Designing a minibinder against tRNA_anti-like

The target is tRNA_anti-like from a Saprospiraceae bacterium, possibly a single domain of the protein.

Target sequence: MKKYYLGISLIIFCIAGFYVYSTYNKPHKNLLNQKAEFVVKPDEWILEFDTDEVKALNKYLNKIVEVEATLLDVQTIENKTLWTLKTGSELVNIQCEMDPRFIKDAMKHAKKGERVRIQGLCSGKLMDIVLSQVVCLN

Starting binder: PPEEVRIHIIIAVRAVRRYRKKIEEEGDEELPEEMLEAMESAMRQMRRRYGPEAVAILRRLLQQ

Co-folded model of the target and the binder:
């Protein structure tokens, strides 16, 4: 009787483990070697979102976007490195969730006040524009 | 919520808090209408993309 419980538990554990392993090991795109679908200027990019948010989201969401801007700040939040890029707006910044696979190389270029060229997947704009899986192109 | 939703919420909260500090430094007591519209747009976008639980989390964090 208890052997059935152990056998069933092992089967469930293996299925759960396989599911977690398969989900965890899905490859993320390597943006370092891919061409951006869009190259934008920060001020023009913000204006697109301000003019028609839905159209801008449809155009850019989950697309690779390259942008060059001044690096304002580097912070670590929940073991993620965020670069904040300056725009011409006093209200809106570009927040870059850096790809942890390439963070060591990116940090060689992380000098506040200097221009950086980056690309990443556009995750949208709530208040600030958000890019994910960001790599530094410098 | 998924991890990507959480980071978006954190970024949004930080942006609102940054803006409120700037308004306080300039002596204003009310949010500009532009900021209120951006917050409403963020709530609509969040509900549309991530559902009502994400909106509730965002509202709670913004009230802190």
């Amino acid at each position: 009787m208890k052997k059935y419980y152990l056998g069933i538990s092992l089967i469930i554990f293996c299925i759960a483990g396989f599911y977690v392993y398969s989900t965890y090991n899905k490859p993320h795109k390597n943006l370092l070697n891919q061409k951006a679908e869009f190259v934008v200027k920060p001020d023009e990019w913000i204006l697109e979102f301000d003019t028609d948010e839905v159209k801008a989201l449809n155009k850019y969401l989950n697309k690779i976007v390259e942008v060059e801007a001044t690096l304002l700040d580097v912070q670590t939040i929940e073991n993620k490195t965020l670069w904040t890029l300056k725009t011409g707006s006093e209200l809106v910044n570009i927040q870059c969730e850096m790809d942890p696979r390439f963070i060591k190389d990116a940090m060689k270029h992380a000098k506040k006040g200097e221009r950086v060229r980056i690309q990443g997947l556009c995750s949208g704009k709530l208040m600030d524009i958000v890019l994910s899986q960001v790599v530094c192109l410098n | 919520p998924p991890e990507e939703v959480r980071i978006h919420i954190i970024i949004a909260v930080r942006a609102v808090r940054r803006y409120r500090k700037k308004i306080e430094e300039e002596g204003d007591e009310e949010l500009p209408e532009e900021m209120l519209e951006a917050m409403e747009s963020a709530m609509r976008q969040m509900r549309r993309r991530y559902g009502p639980e994400a909106v509730a989390i965002l509202r709670r964090l913004l009230q802190q």

Every structure and outcome here comes from a model's prediction, and none from an experiment.

1. Q: The binder's Ile11 rests against target Leu82, Gln95 and Val130, while its Arg49 touches target Leu61 and hydrogen-bonds to the Ser123 backbone. What happens with Ile11 to Gln and Arg49 to Gly?

A: Predicted affinity falls, so the starting design remains the baseline. The variant cannot be placed reliably on the target. A polar amide may suit the greasy patch poorly, and glycine may loosen the second helix.

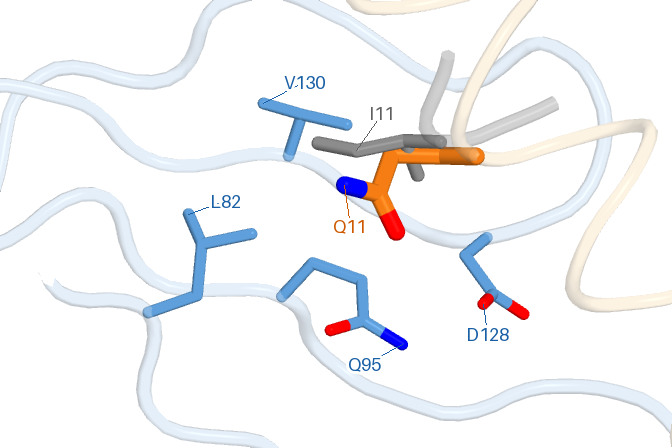
Ile11 to Gln beside target Leu82, Gln95 and Val130, with the old side chain gray, the new one orange and target residues blue. Each close-up shows one of several predicted models, with close polar atoms joined by dashes; only those that persist from model to model count as bonds in the text.

2. Q: Binder Arg18 hydrogen-bonds to the backbone of target Leu91 and forms a salt bridge with Asp128, and binder Lys22 pairs with target Glu90. How do Arg18 to Pro and Lys22 to Arg fare?

A: The pair lowers predicted affinity and is dropped. No dependable binding arrangement emerges. Proline is the likelier cause, since it lacks the backbone hydrogen that helps hold a helix together.

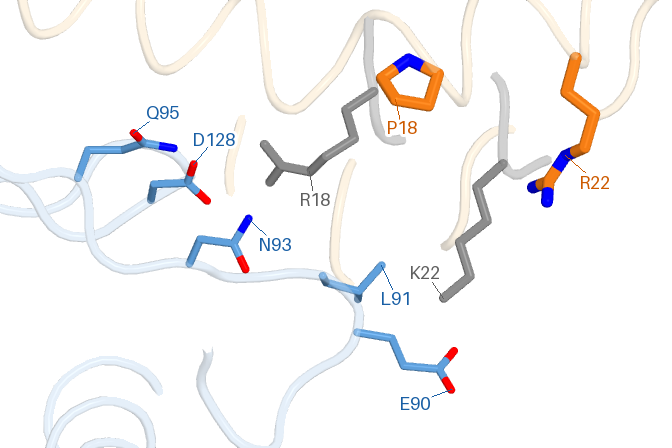
Arg18 to Pro and Lys22 to Arg, overlaid on the earlier design's pose, near target Glu90, Leu91 and Asp128.

3. Q: On the binder's second helix, Ala38 touches target Met127 and Met46 touches target Leu126. What comes of Ala38 to Met with Met46 to Val?

A: Predicted affinity rises, and this variant becomes the baseline. Both positions keep their partners. Elsewhere, binder Ile7 meets target Lys80, and binder Glu34 approaches the similarly charged target Asp50. The new side chains may fit the hydrophobic loop more snugly, though neither can be credited alone.

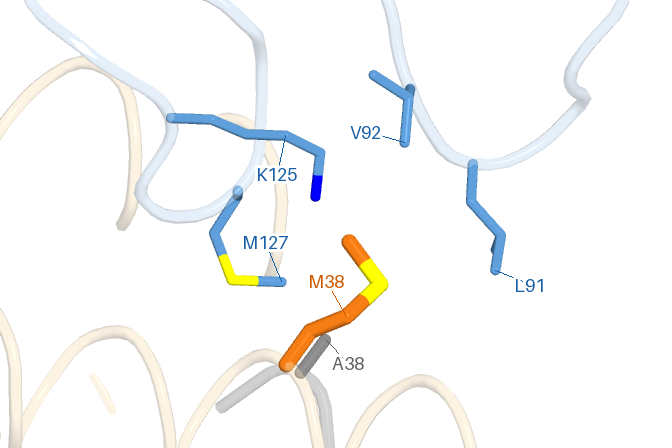
Ala38 to Met near target Leu91, Val92 and Met127.

4. Q: Binder Gln45 lies against target Leu57 and Leu126, hydrogen-bonding to Glu53 and the Lys125 backbone. Binder Lys22 pairs with target Glu90. What do Lys22 to Arg and Gln45 to Ala do?

A: Predicted affinity falls, and the baseline stands. Arg22 bonds to the backbone of target Glu90, while Ala45 only grazes target Glu53 and Leu126. Alanine probably gives up useful packing and hydrogen bonds, although the lost salt bridge could also matter.

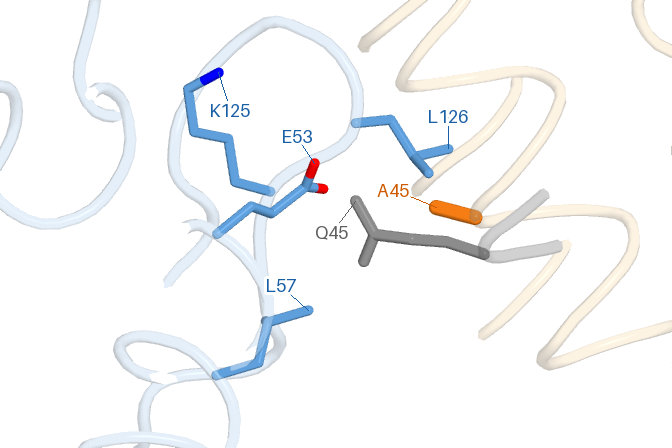
Gln45 to Ala among target Glu53, Leu57, Lys125 and Leu126.

5. Q: Binder Glu3 leans on target Lys80 in a salt bridge, and binder Gln45 spans target Glu53, Leu57, Lys125 and Leu126. What about Glu3 to Asp with Gln45 to Val?

A: The result is a fall in predicted affinity, and neither substitution is kept. The shorter Asp3 scarcely reaches target Lys80. Val45 still touches both target leucines, but its side chain cannot hydrogen-bond. Losing polar contacts at either site could explain the decline.

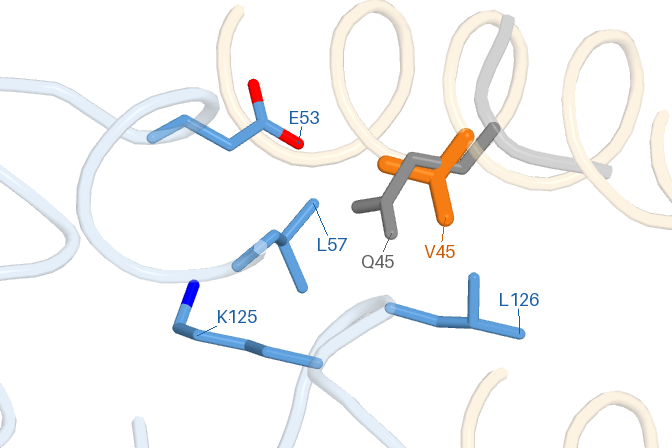
Gln45 to Val with target Glu53, Leu57, Lys125 and Leu126.

6. Q: In the binder's first helix, Ala12 sits against target Leu126 and Met127, and Val16 also meets that methionine. How does the design respond to Ala12 to Gln and Val16 to Ala?

A: Predicted affinity falls sharply, and the variant is set aside. With no trustworthy model of the complex, the cause is uncertain. Adding a polar group while trimming a nonpolar neighbour may leave the hydrophobic loop poorly matched.

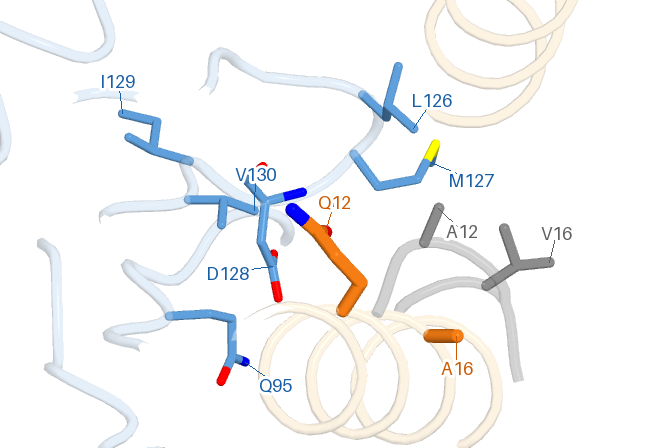
Ala12 to Gln and Val16 to Ala, overlaid on the earlier design's pose, near target Leu126 and Met127.

7. Q: Binder Ile10 only brushes target Ile77 and Glu78, whereas binder Ile11 nestles against target Leu82, Gln95 and Val130. What follows from Ile10 to Val and Ile11 to Ser?

A: Predicted affinity falls, leaving the baseline in place. Val10 stays marginal, and Ser11 merely skims target Gln95, Asp128 and Val130. Binder Ile7, Ala12 and Arg14 also lose packing, though binder His8 gains a bond to the target's Ser123 backbone. Serine is probably too small and polar for this patch.

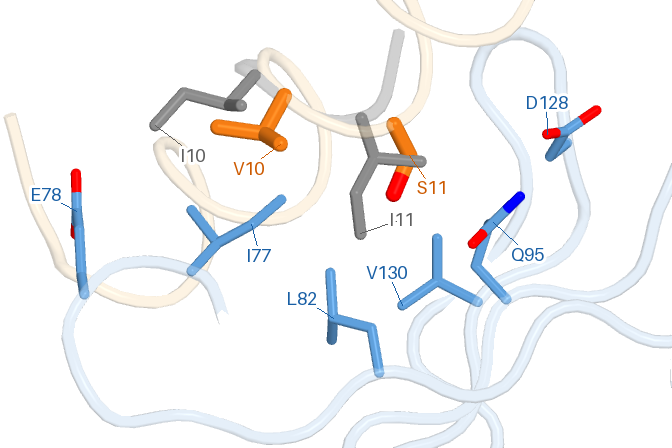
Ile11 to Ser and Ile10 to Val near target Ile77, Leu82, Gln95 and Val130.

8. Q: Binder Ile11 covers target Leu82, Gln95 and Val130, and binder Ala15 lies against target Met127. What is the effect of Ile11 to Arg plus Ala15 to Arg?

A: A steep fall in predicted affinity rules the pair out. The binder's position is too uncertain to read contacts from. Long, charged side chains plausibly crowd this largely nonpolar surface and are costly to remove from water.

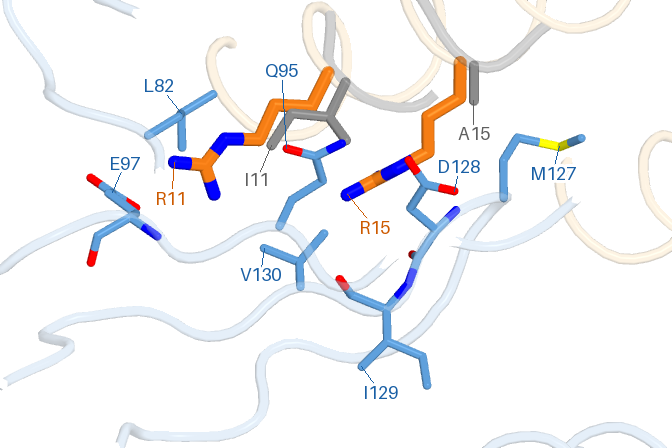
Ala15 to Arg and Ile11 to Arg, overlaid on the earlier design's pose, near target Leu82, Met127 and Val130.

9. Q: Binder Met35 touches target Met127, and binder Arg49 hydrogen-bonds to the target's Ser123 backbone. Where do Met35 to Trp and Arg49 to Val lead?

A: Predicted affinity falls, so both are discarded. Trp35 still meets target Met127, but Val49 has no lasting partner, and binder Gln45 slips off target Leu57. The bulky ring may fit awkwardly, or valine, which branches close to the backbone, may weaken the helix.

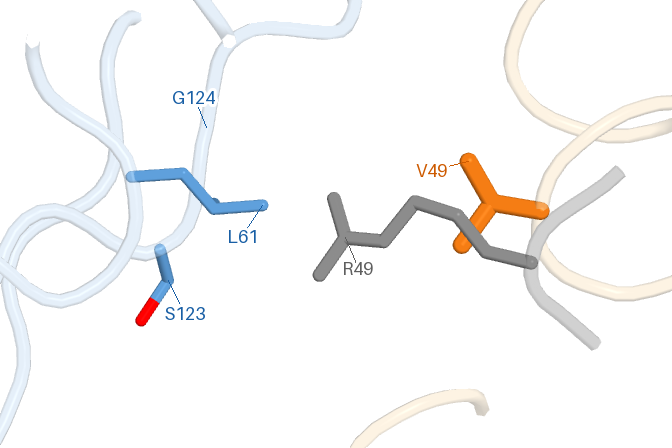
Arg49 to Val beside target Leu61, Ser123 and Gly124.

10. Q: Binder Glu3 forms a salt bridge with target Lys80, while binder Arg49 bonds to the backbone of target Ser123. What happens with Glu3 to Gln and Arg49 to Met?

A: Predicted affinity is about unchanged, and the baseline is retained. Gln3 just brushes target Glu78 and Lys80, and Met49 makes no persistent contact. Binder Ile10 and Met38 gain packing on target Ile77 and Val92, respectively. Either the lost polar links contribute little, or this packing offsets them.

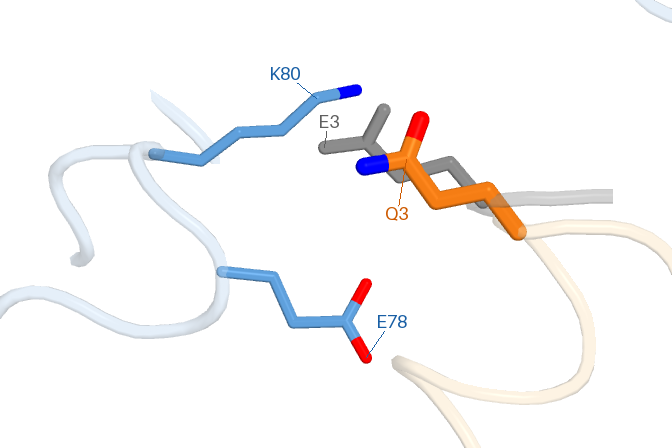
Glu3 to Gln near target Glu78 and Lys80.

11. Q: Binder Ile11 contacts target Leu82, Gln95 and Val130, and binder Arg18 links to target Asp128 and the Leu91 backbone. How do Ile11 to Val and Arg18 to Lys compare?

A: There is little change in predicted affinity, and the variant is not adopted. Val11 keeps only target Gln95, and Lys18 finds no stable partner. Binder His8 gains hydrogen bonds to target Ser123 and packing on Gly124, which may compensate. Valine also keeps position 11 nonpolar, unlike glutamine, serine or arginine.

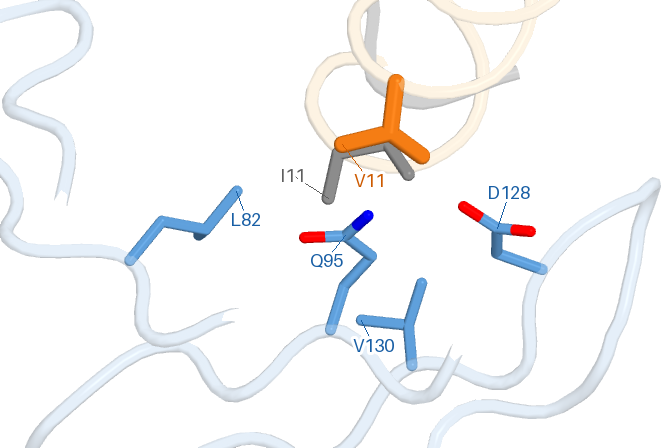
Ile11 to Val beside target Leu82, Gln95 and Val130.

12. Q: Binder Ala12 touches target Leu126 and Met127, and binder Arg49 reaches the target's Ser123 backbone. What do Ala12 to Tyr and Arg49 to Leu bring?

A: Predicted affinity holds roughly steady, and the baseline stays. Tyr12 keeps both partners, though binder Val16 and Met39 lose touch with target Met127, and Leu49 does not engage. Position 12 evidently can hold a large ring, so size alone is unlikely to explain the result with glutamine there.

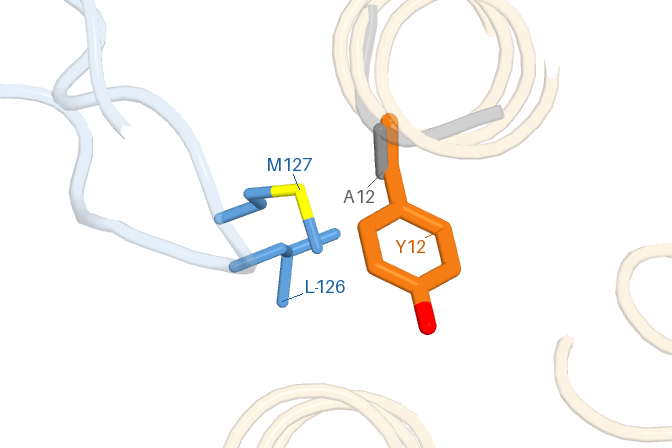
Ala12 to Tyr with target Leu126 and Met127.

13. Q: Binder Tyr19 rests on target Leu91. Binder Gln45 touches target Leu57 and Leu126 and bonds to Glu53 and the Lys125 backbone. What about Tyr19 to Leu with Gln45 to Met?

A: Predicted affinity falls, and the pair is left behind. Leu19 retains target Leu91, while Met45 lies against target Glu53, Leu57 and Leu126 without hydrogen bonds. Binder Met35 loses target Met127. Together with the alanine and valine variants, this suggests that the amide of Gln45 matters, though each carries a second substitution.

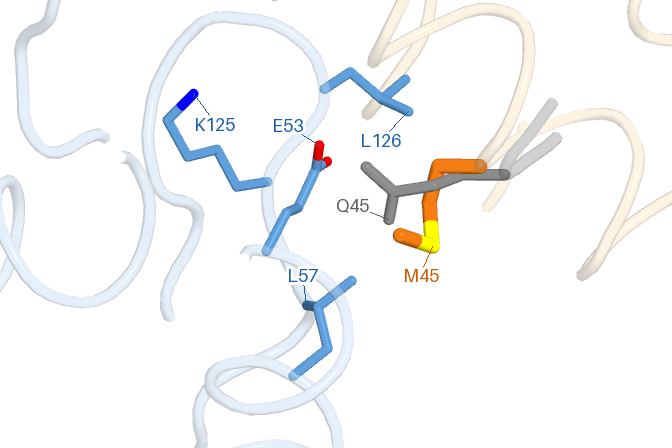
Gln45 to Met among target Glu53, Leu57, Lys125 and Leu126.

14. Q: Binder Ile7 touches target Lys80, and binder Tyr19 touches target Leu91. What results from Ile7 to Trp and Tyr19 to Val?

A: Predicted affinity rises sharply, making this the baseline. Trp7 lies against target Ile77 and Lys80 and hydrogen-bonds to Glu97, while Val19 keeps target Leu91. Binder His8, Met38 and Arg48 gain contacts with target Ser123, Val92 and Glu53, respectively, and binder Glu3 loses its salt bridge. Tryptophan's broad ring and NH donor seem well matched to this mixed surface, but Val19 may contribute too.

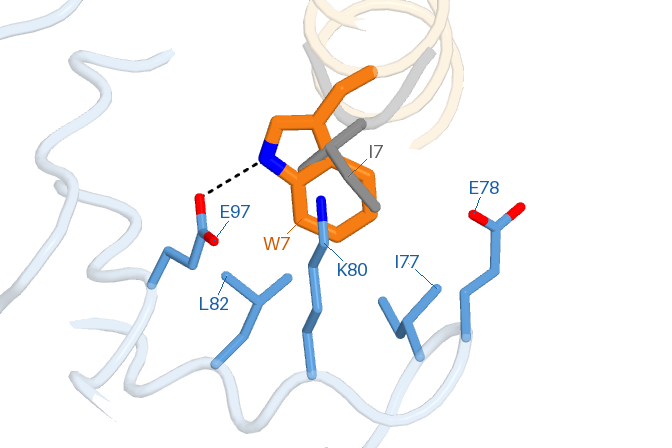
Ile7 to Trp beside target Ile77, Lys80 and Glu97.

15. Q: Binder Trp7 engages target Ile77, Lys80 and Glu97, whereas Leu62, in the binder's third helix, has no regular target contact. How do Trp7 to Ile and Leu62 to Val fare?

A: The fall in predicted affinity is large, and the baseline stands. Ile7 touches only target Ile77, and Val62 remains uninvolved. Binder His8 and Arg48 lose their new polar links. Removing the ring is the likely cost, though Val62 could affect the binder's own fold.

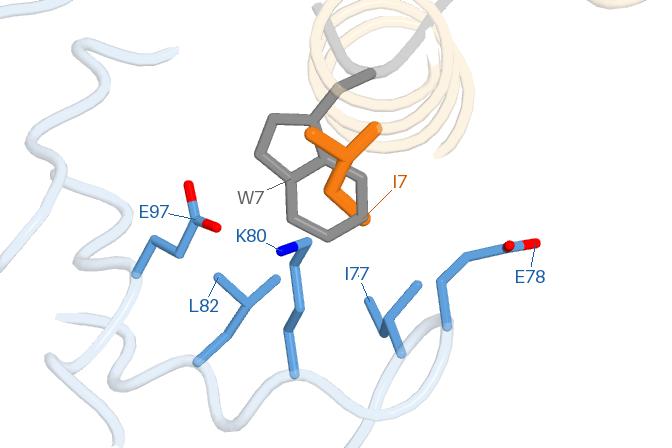
Trp7 to Ile near target Ile77, Lys80 and Glu97.

16. Q: Binder Met43, in the second helix, makes no consistent target contact, while binder Trp7 meets target Ile77, Lys80 and Glu97. What if Trp7 to Ile comes with Met43 to Ile?

A: Predicted affinity falls, and neither substitution is kept. Ile7 touches only target Lys80, and Ile43 stays out of contact. Binder Glu3 regains its salt bridge, but binder His8 loses its bond to target Ser123. A decline with a different companion substitution strengthens the inference that Trp7 is valuable.

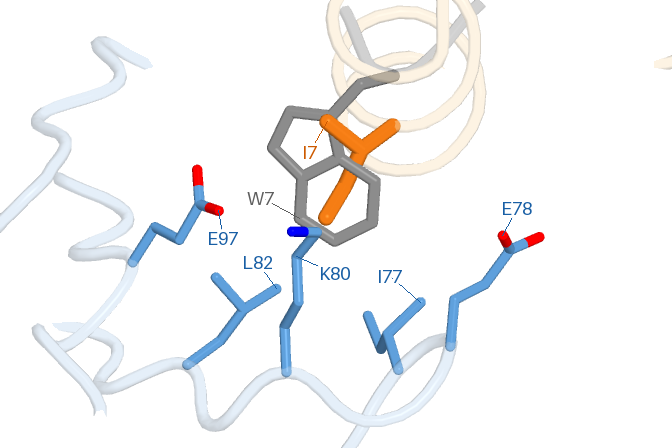
Trp7 to Ile with target Ile77, Glu78, Lys80, Leu82 and Glu97.

The best design overall is variant 14, with a confidently modelled interface and predicted affinity far above the start. It carries Ile7 to Trp, Tyr19 to Val, Ala38 to Met and Met46 to Val.

Final binder: PPEEVRWHIIIAVRAVRRVRKKIEEEGDEELPEEMLEMMESAMRQVRRRYGPEAVAILRRLLQQ

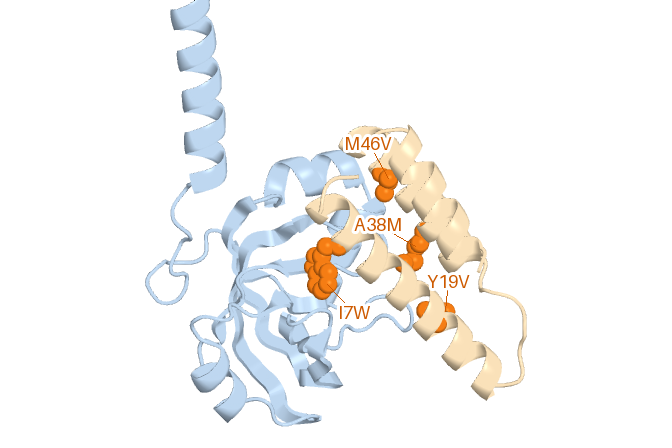
The final complex, with the target pale blue, the binder pale orange and side chains that differ from the start as orange spheres.

Against this target, the predictions favor two helices that surround its Leu126 and Met127 with nonpolar side chains. Binder Ala12, Ala15, Val16, Met35, Met38, Met39, Ala42 and Val46 provide that cover, and binder Val19 suffices against target Leu91.

Around this core, they favor tryptophan at binder position 7, where it can both pack on target Ile77 and Lys80 and bond to Glu97. Binder position 11 suits isoleucine or perhaps valine, facing target Leu82, Gln95 and Val130. Binder position 45 suits glutamine, which combines packing with a hydrogen bond to the target's Lys125 backbone. The polar contacts of binder Glu3, Arg18 and Arg49 look more negotiable.

The predictions argue against polar or charged residues at binder position 11, glutamine at 12 combined with alanine at 16, arginine at 15, replacing Trp7 or Gln45, and proline or glycine in the contacting helices. Because every variant pairs two substitutions, these preferences are inferences, firmest where several variants agree.